# Mutating an antibody Fv against a Knr4/Smi1-like domain-containing protein

Target sequence: MEDVIEKLRELNEPVPVPLELPEEELLVEIEEELLIGIPAEFREFLLLVSDVVYGRLEPVTVTDPHSHTYLPEVAATAWDLGVPRELIPLCEDDGSYYCVAEDGEVVLWADGDLTDESWDSVWVWARDVWLES

Starting Fv, with heavy chain (HC) and light chain (LC) each numbered sequentially: VH: QVQLQESGPGLVKPSETLSLTCTVSGGSTTSSIILYTWIRQSPGKGLEWIGHINNDGRIRYNPSLKSRLTISIDTSKTQFSLKLSSVTAADTAIYYCVRLIASTFEEIWGQGTMVTVSS VL: DIQMTQSPSSLSASVGDRVTITCQASQDVRFSLNWYQQKPGKAPKLLIYDASRLQTGVPSRFSGSGSGTDFTFTISSLQPEDIATYFCQHLTILLSAFGGGTKVEIK

Co-folded model of the target and the binder:
Amino acid sequence: MEDVIEKLRELNEPVPVPLELPEEELLVEIEEELLIGIPAEFREFLLLVSDVVYGRLEPVTVTDPHSHTYLPEVAATAWDLGVPRELIPLCEDDGSYYCVAEDGEVVLWADGDLTDESWDSVWVWARDVWLES
Amino acid sequence: QVQLQESGPGLVKPSETLSLTCTVSGGSTTSSIILYTWIRQSPGKGLEWIGHINNDGRIRYNPSLKSRLTISIDTSKTQFSLKLSSVTAADTAIYYCVRLIASTFEEIWGQGTMVTVSS
Amino acid sequence: DIQMTQSPSSLSASVGDRVTITCQASQDVRFSLNWYQQKPGKAPKLLIYDASRLQTGVPSRFSGSGSGTDFTFTISSLQPEDIATYFCQHLTILLSAFGGGTKVEIK
Repeated sequence: MEDVIEKLRELNEPVPVPLELPEEELLVEIEEELLIGIPAEFREFLLLVSDVVYGRLEPVTVTDPHSHTYLPEVAATAWDLGVPRELIPLCEDDGSYYCVAEDGEVVLWADGDLTDESWDSVWVWARDVWLES
Repeated sequence: QVQLQESGPGLVKPSETLSLTCTVSGGSTTSSIILYTWIRQSPGKGLEWIGHINNDGRIRYNPSLKSRLTISIDTSKTQFSLKLSSVTAADTAIYYCVRLIASTFEEIWGQGTMVTVSS
Repeated sequence: DIQMTQSPSSLSASVGDRVTITCQASQDVRFSLNWYQQKPGKAPKLLIYDASRLQTGVPSRFSGSGSGTDFTFTISSLQPEDIATYFCQHLTILLSAFGGGTKVEIK
């Protein structure tokens, strides 16, 4: 986990309008509005690295309601397309969705169904998928 | 299979306290958000949300009833209750209890119990 | 405090007709809008959640759409068993509010 965080911090790309990290209160507001429970490792991911821009993948963010990565909007779209309600989107990728399950496992939804691909946590996903993108 | 059943007196005198219990059978421990809800429906009116308690113990009440209302749940989550004080004829309704698992939107209703407020 | 305004209050239609019911929220509720069916003498049954998601086991002739403040519930081809009162609901951890209901009858 900490090695992934350090690497993302080092690789963070400069952008004209930097993303911001949320505070815990903002995550609680999102959970209350959407009737979701953000799993612990995903909560840590959002608190620590959701301001990072790196590679071709753009994981969800929570601080800018107008961003195409804004978690409430990404979730609305994903669930409307058929992603199961118990799965919370982590990252959209060309019409597919990496999603976090209640137990913290990351799964891939593609072509209207869940695939066999999974990662034990968001940190494993960040190491093996995001950082390799 | 989860089942919910309302119980309590069907007749309550004006100014007294309406008291109902919902028994939850077969319920589980699983989800991060579970809402235990009381809803009523009076003749000629639609459904009215009374209040709910989530599985973390936080309670929310309908503001129009809040001053007269108490909702509680036991530690095992097998019973939750409603107390509405100082009742009038306007509180005559069918009272439902409801359990929602938010992550899957699995929602189970009790069959409802008629409560009449009359002398 | 959020108010849900549902219309019409009642309607009558023939078997096979398309039926449309609307629900308007007094504030932006995003997609947090559910639709219920209640048959006489029964508890309400959840048909649609998150504005457009069909509950397991609900026939595909039922649908929902909308976001923000304006929502629509549609029965694409009315069947005799669809005689019921239909309700919209906004639901969060903080509160819940129901629309006034729409009674649907067959001509």

Every structure here, and every gain, loss or tie in binding, is a computational estimate rather than a measurement.

## 1. HC A102G

Problem: What does removing a methyl group from CDR-H3 with HC A102G do?

Solution: Predicted affinity rises, and this variant becomes the baseline. HC Ala102 packs against target Leu35, whereas glycine only grazes Leu35 and Arg85. Next door, HC Ser103 gains contact with target Ile36, although LC Asp50 loses its packing on Arg85. Glycine's small size and flexibility may help the loop settle against the target.

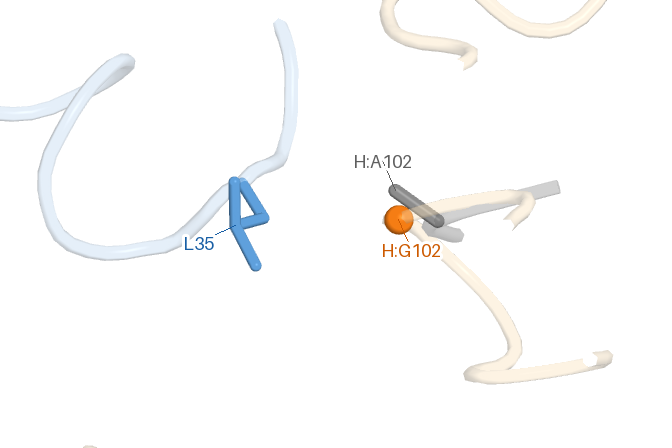
HC A102G beside target Leu35, with the old side chain in gray, the new one in orange and the target in blue. Throughout, dashed lines are the polar contacts of just the one model drawn; the description keeps to bonds found in a majority of the models.

## 2. LC S32V

Problem: How does a branched hydrophobic residue fare in CDR-L1, with LC S32V?

Solution: Predicted binding is stronger, so the mutation stays. Serine hardly reaches target Glu33, but valine packs against it, probably using the nonpolar stem of the glutamate. LC Arg30 shifts its packing from target Glu33 to Pro72, and LC Tyr49 meets target Arg85, while the HC Ser103 contact with Ile36 disappears.

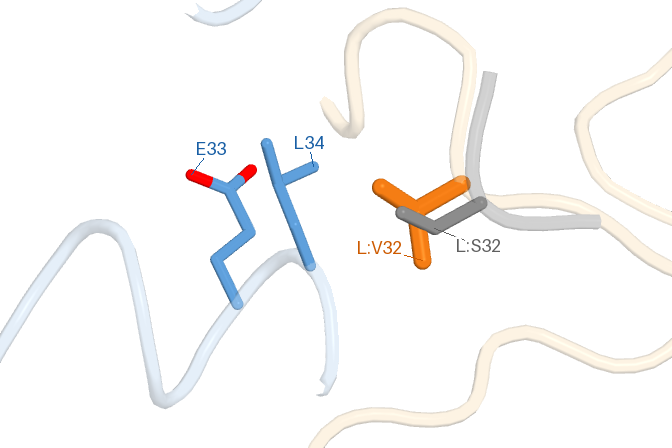
LC S32V with target Glu33 and Leu34.

## 3. LC V32A

Problem: What happens when LC V32A shortens that side chain?

Solution: Predicted affinity falls, and the baseline keeps valine. Alanine makes no lasting contact with the target, and the surrounding changes that came with valine reverse. Being nonpolar seems insufficient here: the residue also has to reach target Glu33.

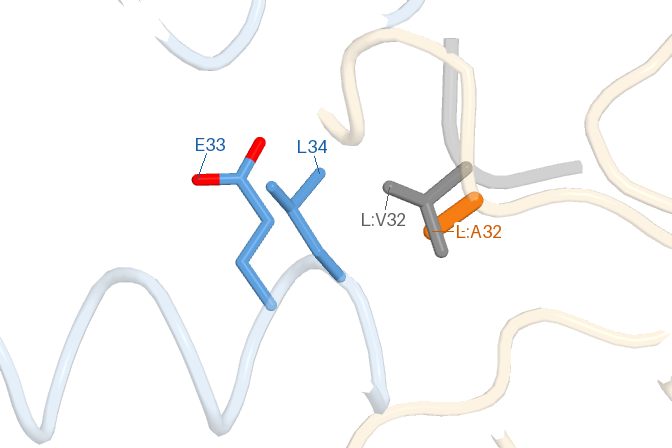
LC V32A with target Glu33 and Leu34.

## 4. LC L91Q

Problem: How does CDR-L3 respond to the polar substitution LC L91Q?

Solution: Predicted affinity is about level, and the baseline stands. LC Leu91 packs on target Leu35, while glutamine only brushes Glu33 and Leu35. LC Arg30 also leaves target Pro72. Other binder residues surround Leu35, which may make this leucine dispensable.

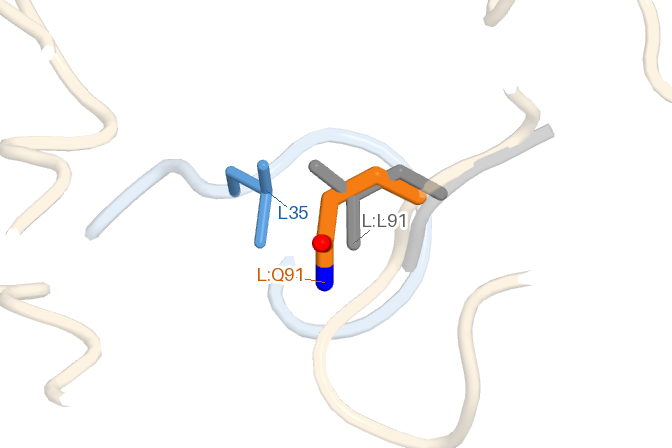
LC L91Q beside target Leu35.

## 5. HC G102S

Problem: What does a small polar side chain do in CDR-H3, with HC G102S?

Solution: Predicted binding is much weaker, so glycine stays. In the current baseline, the HC Gly102 backbone hydrogen-bonds to target Arg85. Serine instead packs on target Leu35 and bonds to its backbone, while LC Val32 loses target Glu33. The new contacts may come at the price of a less favorable loop position.

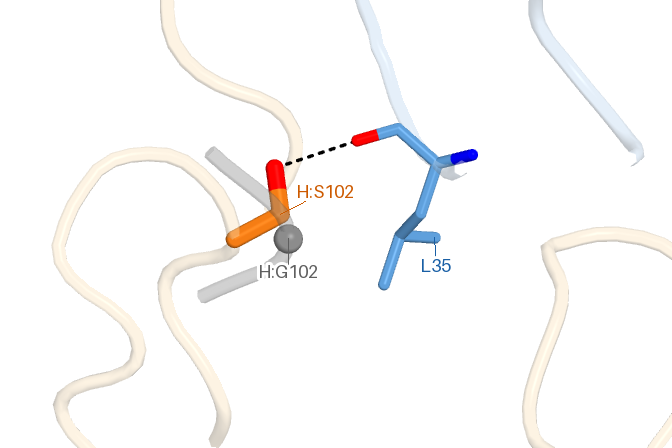
HC G102S beside target Leu35.

## 6. HC T30L and HC L35D

Problem: What follows from pairing HC T30L with HC L35D in CDR-H1?

Solution: Predicted affinity falls sharply, and both are discarded. In the baseline, HC Thr30 lightly touches target Glu102, and HC Leu35 lightly touches the target's own Leu35. The variant cannot be placed reliably on the target. A charge beside a hydrophobic residue could be costly, but the two effects cannot be separated.

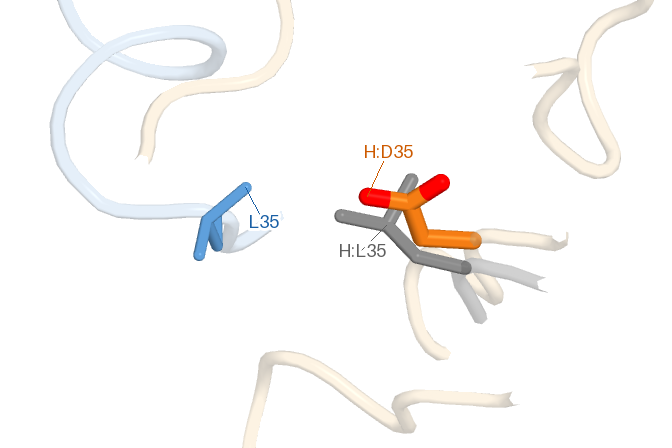
HC L35D beside target Leu35.

## 7. HC S103D and LC S52I

Problem: How does HC S103D in CDR-H3 combine with LC S52I in CDR-L2?

Solution: The pair gives far weaker predicted binding and is dropped. HC Asp103 keeps serine's packing and backbone bond with target Glu86 and adds a bond to the Gly37 backbone, but brings negative charge close to target Glu102. LC Ile52 replaces a hydrogen bond to target Asp80 with packing alone, and LC Val32 loses target Glu33. Repulsion, the missing bond or both could be responsible.

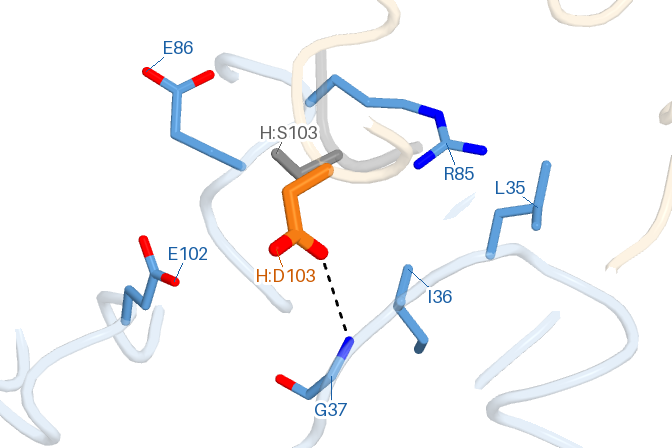
HC S103D among target Leu35, Ile36, Gly37, Arg85, Glu86 and Glu102.

## 8. HC S31N

Problem: What is the effect of a longer polar residue in CDR-H1, HC S31N?

Solution: Predicted affinity falls, so serine remains. HC Ser31 only skims target Glu102, while asparagine packs against it and hydrogen-bonds to it through its own backbone. These added contacts do not explain the decline.

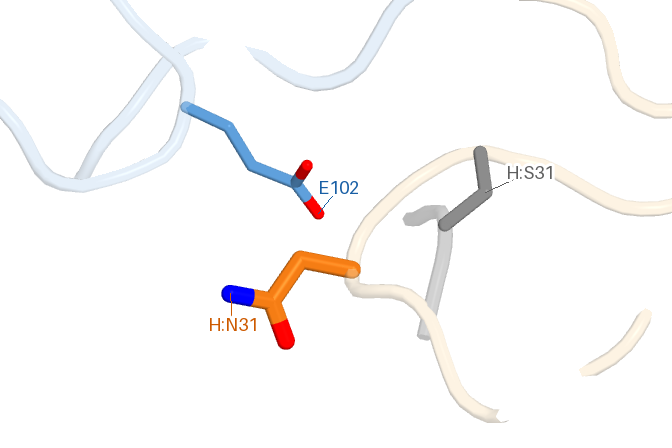
HC S31N near target Glu102, with the old binder laid onto the new pose.

## 9. LC V32I and LC T92V

Problem: What happens with LC V32I in CDR-L1 and LC T92V in CDR-L3?

Solution: Predicted binding weakens greatly, and neither is kept. Both original residues pack on target Glu33. LC Ile32 only grazes Glu33 and Arg85, and LC Val92 has no stable contact. HC Arg58 and Arg60 gain salt bridges to target Glu25 and Glu32, respectively, but CDR-H3 loses contacts with Arg85 and Glu86, and LC Phe31 leaves target Leu34. This suggests the Fv shifts, though either mutation could cause it.

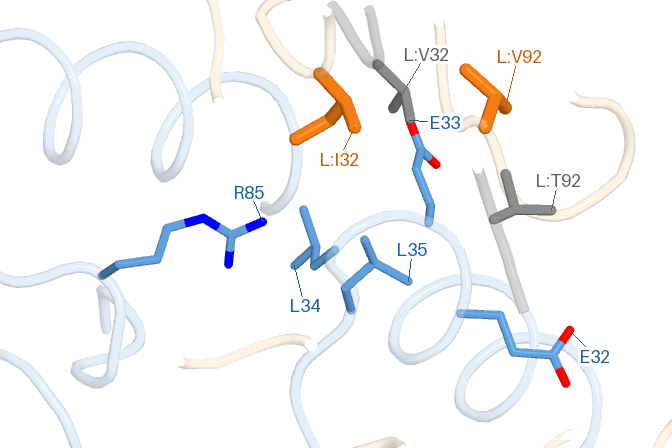
LC V32I and LC T92V with target Glu32, Glu33, Leu34, Leu35 and Arg85.

## 10. HC S103W

Problem: How does a large aromatic residue fare in CDR-H3, with HC S103W?

Solution: Predicted affinity falls steeply, leaving the baseline unchanged. HC Ser103 sits against target Glu86, backbone bonded to backbone, whereas the tryptophan variant yields no dependable bound structure. The ring is probably too bulky for this spot.

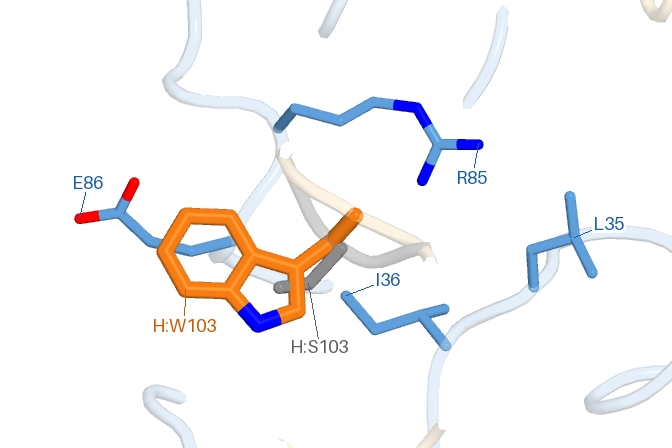
HC S103W with target Leu35, Ile36, Arg85 and Glu86.

## 11. HC L100V and LC R53N

Problem: What comes of two smaller residues, HC L100V in CDR-H3 and LC R53N in CDR-L2?

Solution: Predicted affinity rises, and both join the baseline. HC Val100 gives up leucine's faint contact with target Leu35. LC Asn53 keeps arginine's hydrogen bond to the target Trp79 backbone, but drops the packing on Trp79 and the bond to Val83. LC Arg30 leaves target Pro72, while the HC Ser103 backbone gains bonds to target Leu35 and Arg85. A better-seated CDR-H3 may explain the gain, but neither mutation can be credited alone.

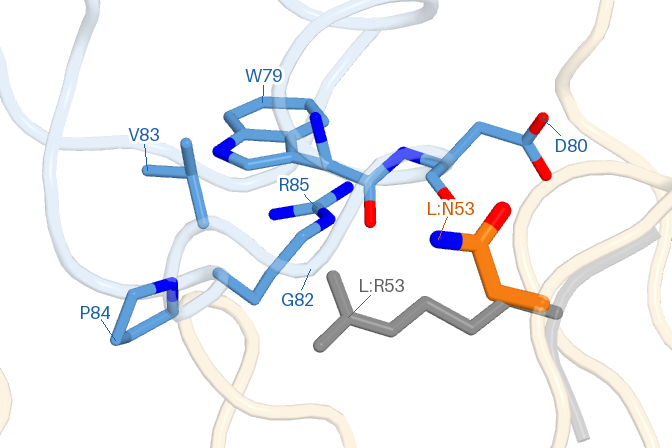
LC R53N with target Trp79, Asp80, Val83 and Arg85.

## 12. HC G102A

Problem: What does returning to alanine with HC G102A do in this baseline?

Solution: Predicted binding is far weaker, and glycine is retained. Its backbone bonds to target Arg85, while the alanine variant has no trustworthy pose. The starting design accommodated alanine, so the intervening mutations may have made this position less forgiving.

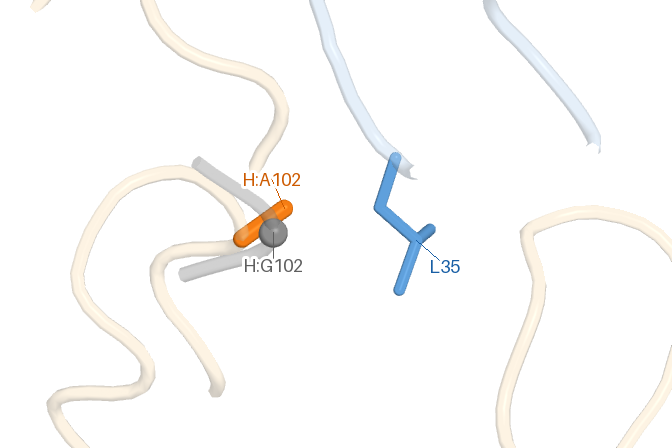
HC G102A beside target Leu35.

## 13. LC R30V and LC N53V

Problem: How do LC R30V in CDR-L1 and LC N53V in CDR-L2 fare together?

Solution: Predicted affinity falls a long way, so the pair is set aside. Valine side chains can form neither LC Arg30's salt bridge to target Glu33 nor LC Asn53's hydrogen bond to the Trp79 backbone. The variant's placement is uncertain, and either loss could matter.

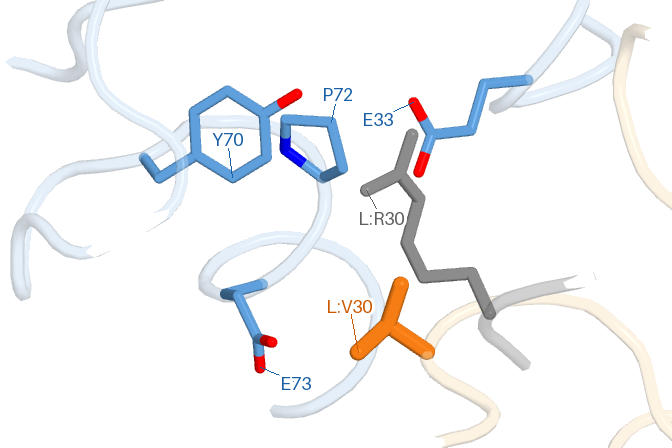
LC R30V with target Glu33, Tyr70, Pro72 and Glu73.

## 14. HC N54V

Problem: What does HC N54V do in CDR-H2?

Solution: Stronger predicted binding makes this the new baseline. Neither asparagine nor valine contacts the target consistently. Elsewhere, LC Arg30 regains target Pro72 and LC Leu94 packs on target Glu32, while HC Gly102 loses its bond to Arg85. The benefit is presumably indirect, and the contacts do not reveal how it arises.

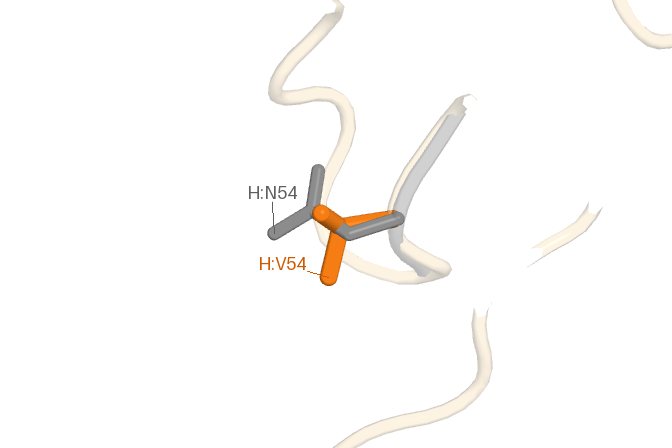
HC N54V, with no target residue close enough to be drawn.

## 15. LC D50V and LC S52H

Problem: How does CDR-L2 respond to LC D50V with LC S52H?

Solution: Predicted affinity falls markedly, and the baseline holds. LC Asp50 forms a salt bridge with target Arg85, which valine scarcely touches. LC His52 packs on target Asp80 without serine's hydrogen bond. HC Gly102 regains its bond to Arg85, but other CDR-H3 contacts with target Leu35 and Glu86 go. The lost polar pairings are plausible causes, though this variant cannot apportion the blame.

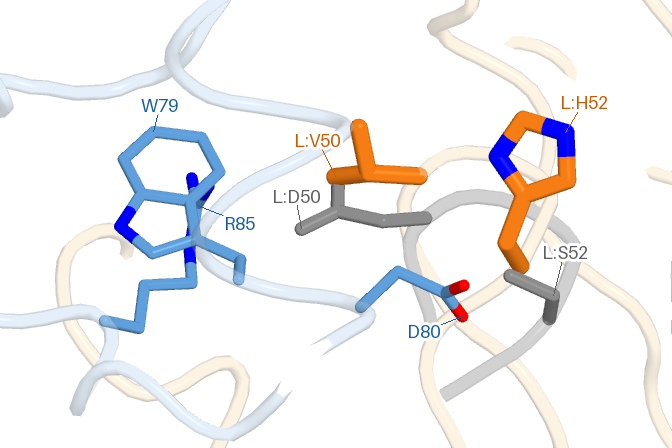
LC D50V and LC S52H with target Trp79, Asp80 and Arg85.

## 16. LC D50M

Problem: What happens when only position 50 changes, with LC D50M?

Solution: Predicted binding is again much weaker, so aspartate stays. Methionine packs on target Leu34 but forfeits the Arg85 salt bridge. LC Phe31 loses target Trp79, and the HC Ser103 backbone switches from target Leu35 to Glu86. With LC Ser52 intact, this points to the acidic side chain as important in itself.

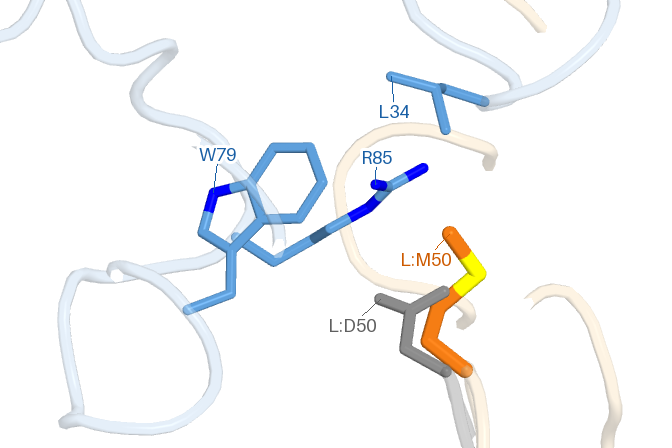
LC D50M with target Leu34, Trp79 and Arg85.

## What this target wants from a binder

The best design is variant 14, carrying HC N54V, L100V and A102G with LC S32V and R53N. Its modelled interface is confident, and its predicted binding is far stronger than the starting design's.

Final sequence: VH: QVQLQESGPGLVKPSETLSLTCTVSGGSTTSSIILYTWIRQSPGKGLEWIGHIVNDGRIRYNPSLKSRLTISIDTSKTQFSLKLSSVTAADTAIYYCVRVIGSTFEEIWGQGTMVTVSS VL: DIQMTQSPSSLSASVGDRVTITCQASQDVRFVLNWYQQKPGKAPKLLIYDASNLQTGVPSRFSGSGSGTDFTFTISSLQPEDIATYFCQHLTILLSAFGGGTKVEIK

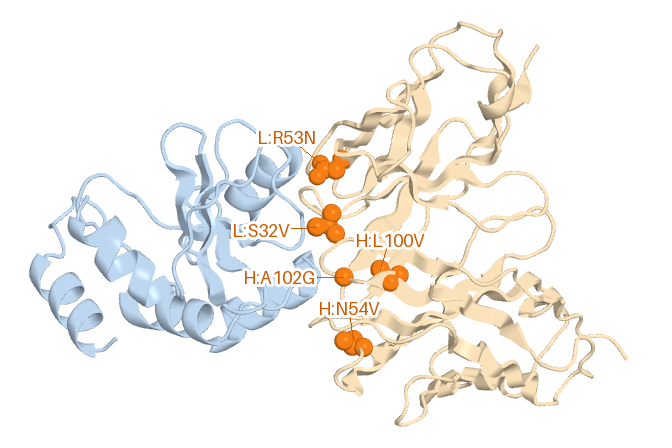
The whole final complex, with the target in pale blue, the binder in pale orange and side chains that differ from the start as orange spheres.

The predictions favor a hydrophobic core. Target Leu35, in a loop, is surrounded by HC Ile33, Leu35 and Phe105 and LC Leu91 and Ile93, although LC position 91 tolerates glutamine. LC Phe31 covers the target's helical residues Leu34, Ala76 and Trp79, and valine is the best fit tried at LC position 32, against target Glu33.

Around this core, they favor complementary charges and hydrogen bonds. LC Asp50 pairs with target Arg85, LC Arg30 with Glu33 and Glu73, and HC Arg58 and Arg60 with Glu32, while LC Ser52 bonds to target Asp80. Of these, only Asp50 is tested alone. In CDR-H3, small residues do best: glycine at 102 and serine at 103, which lies against the target's Leu35, Arg85, Glu86 and Glu102.

The predictions argue against a side chain at HC 102, bulk at HC 103 and loss of the acid at LC 50. With less certainty, they also disfavor negative charge near target Glu102 and trading the surrounding polar contacts for packing.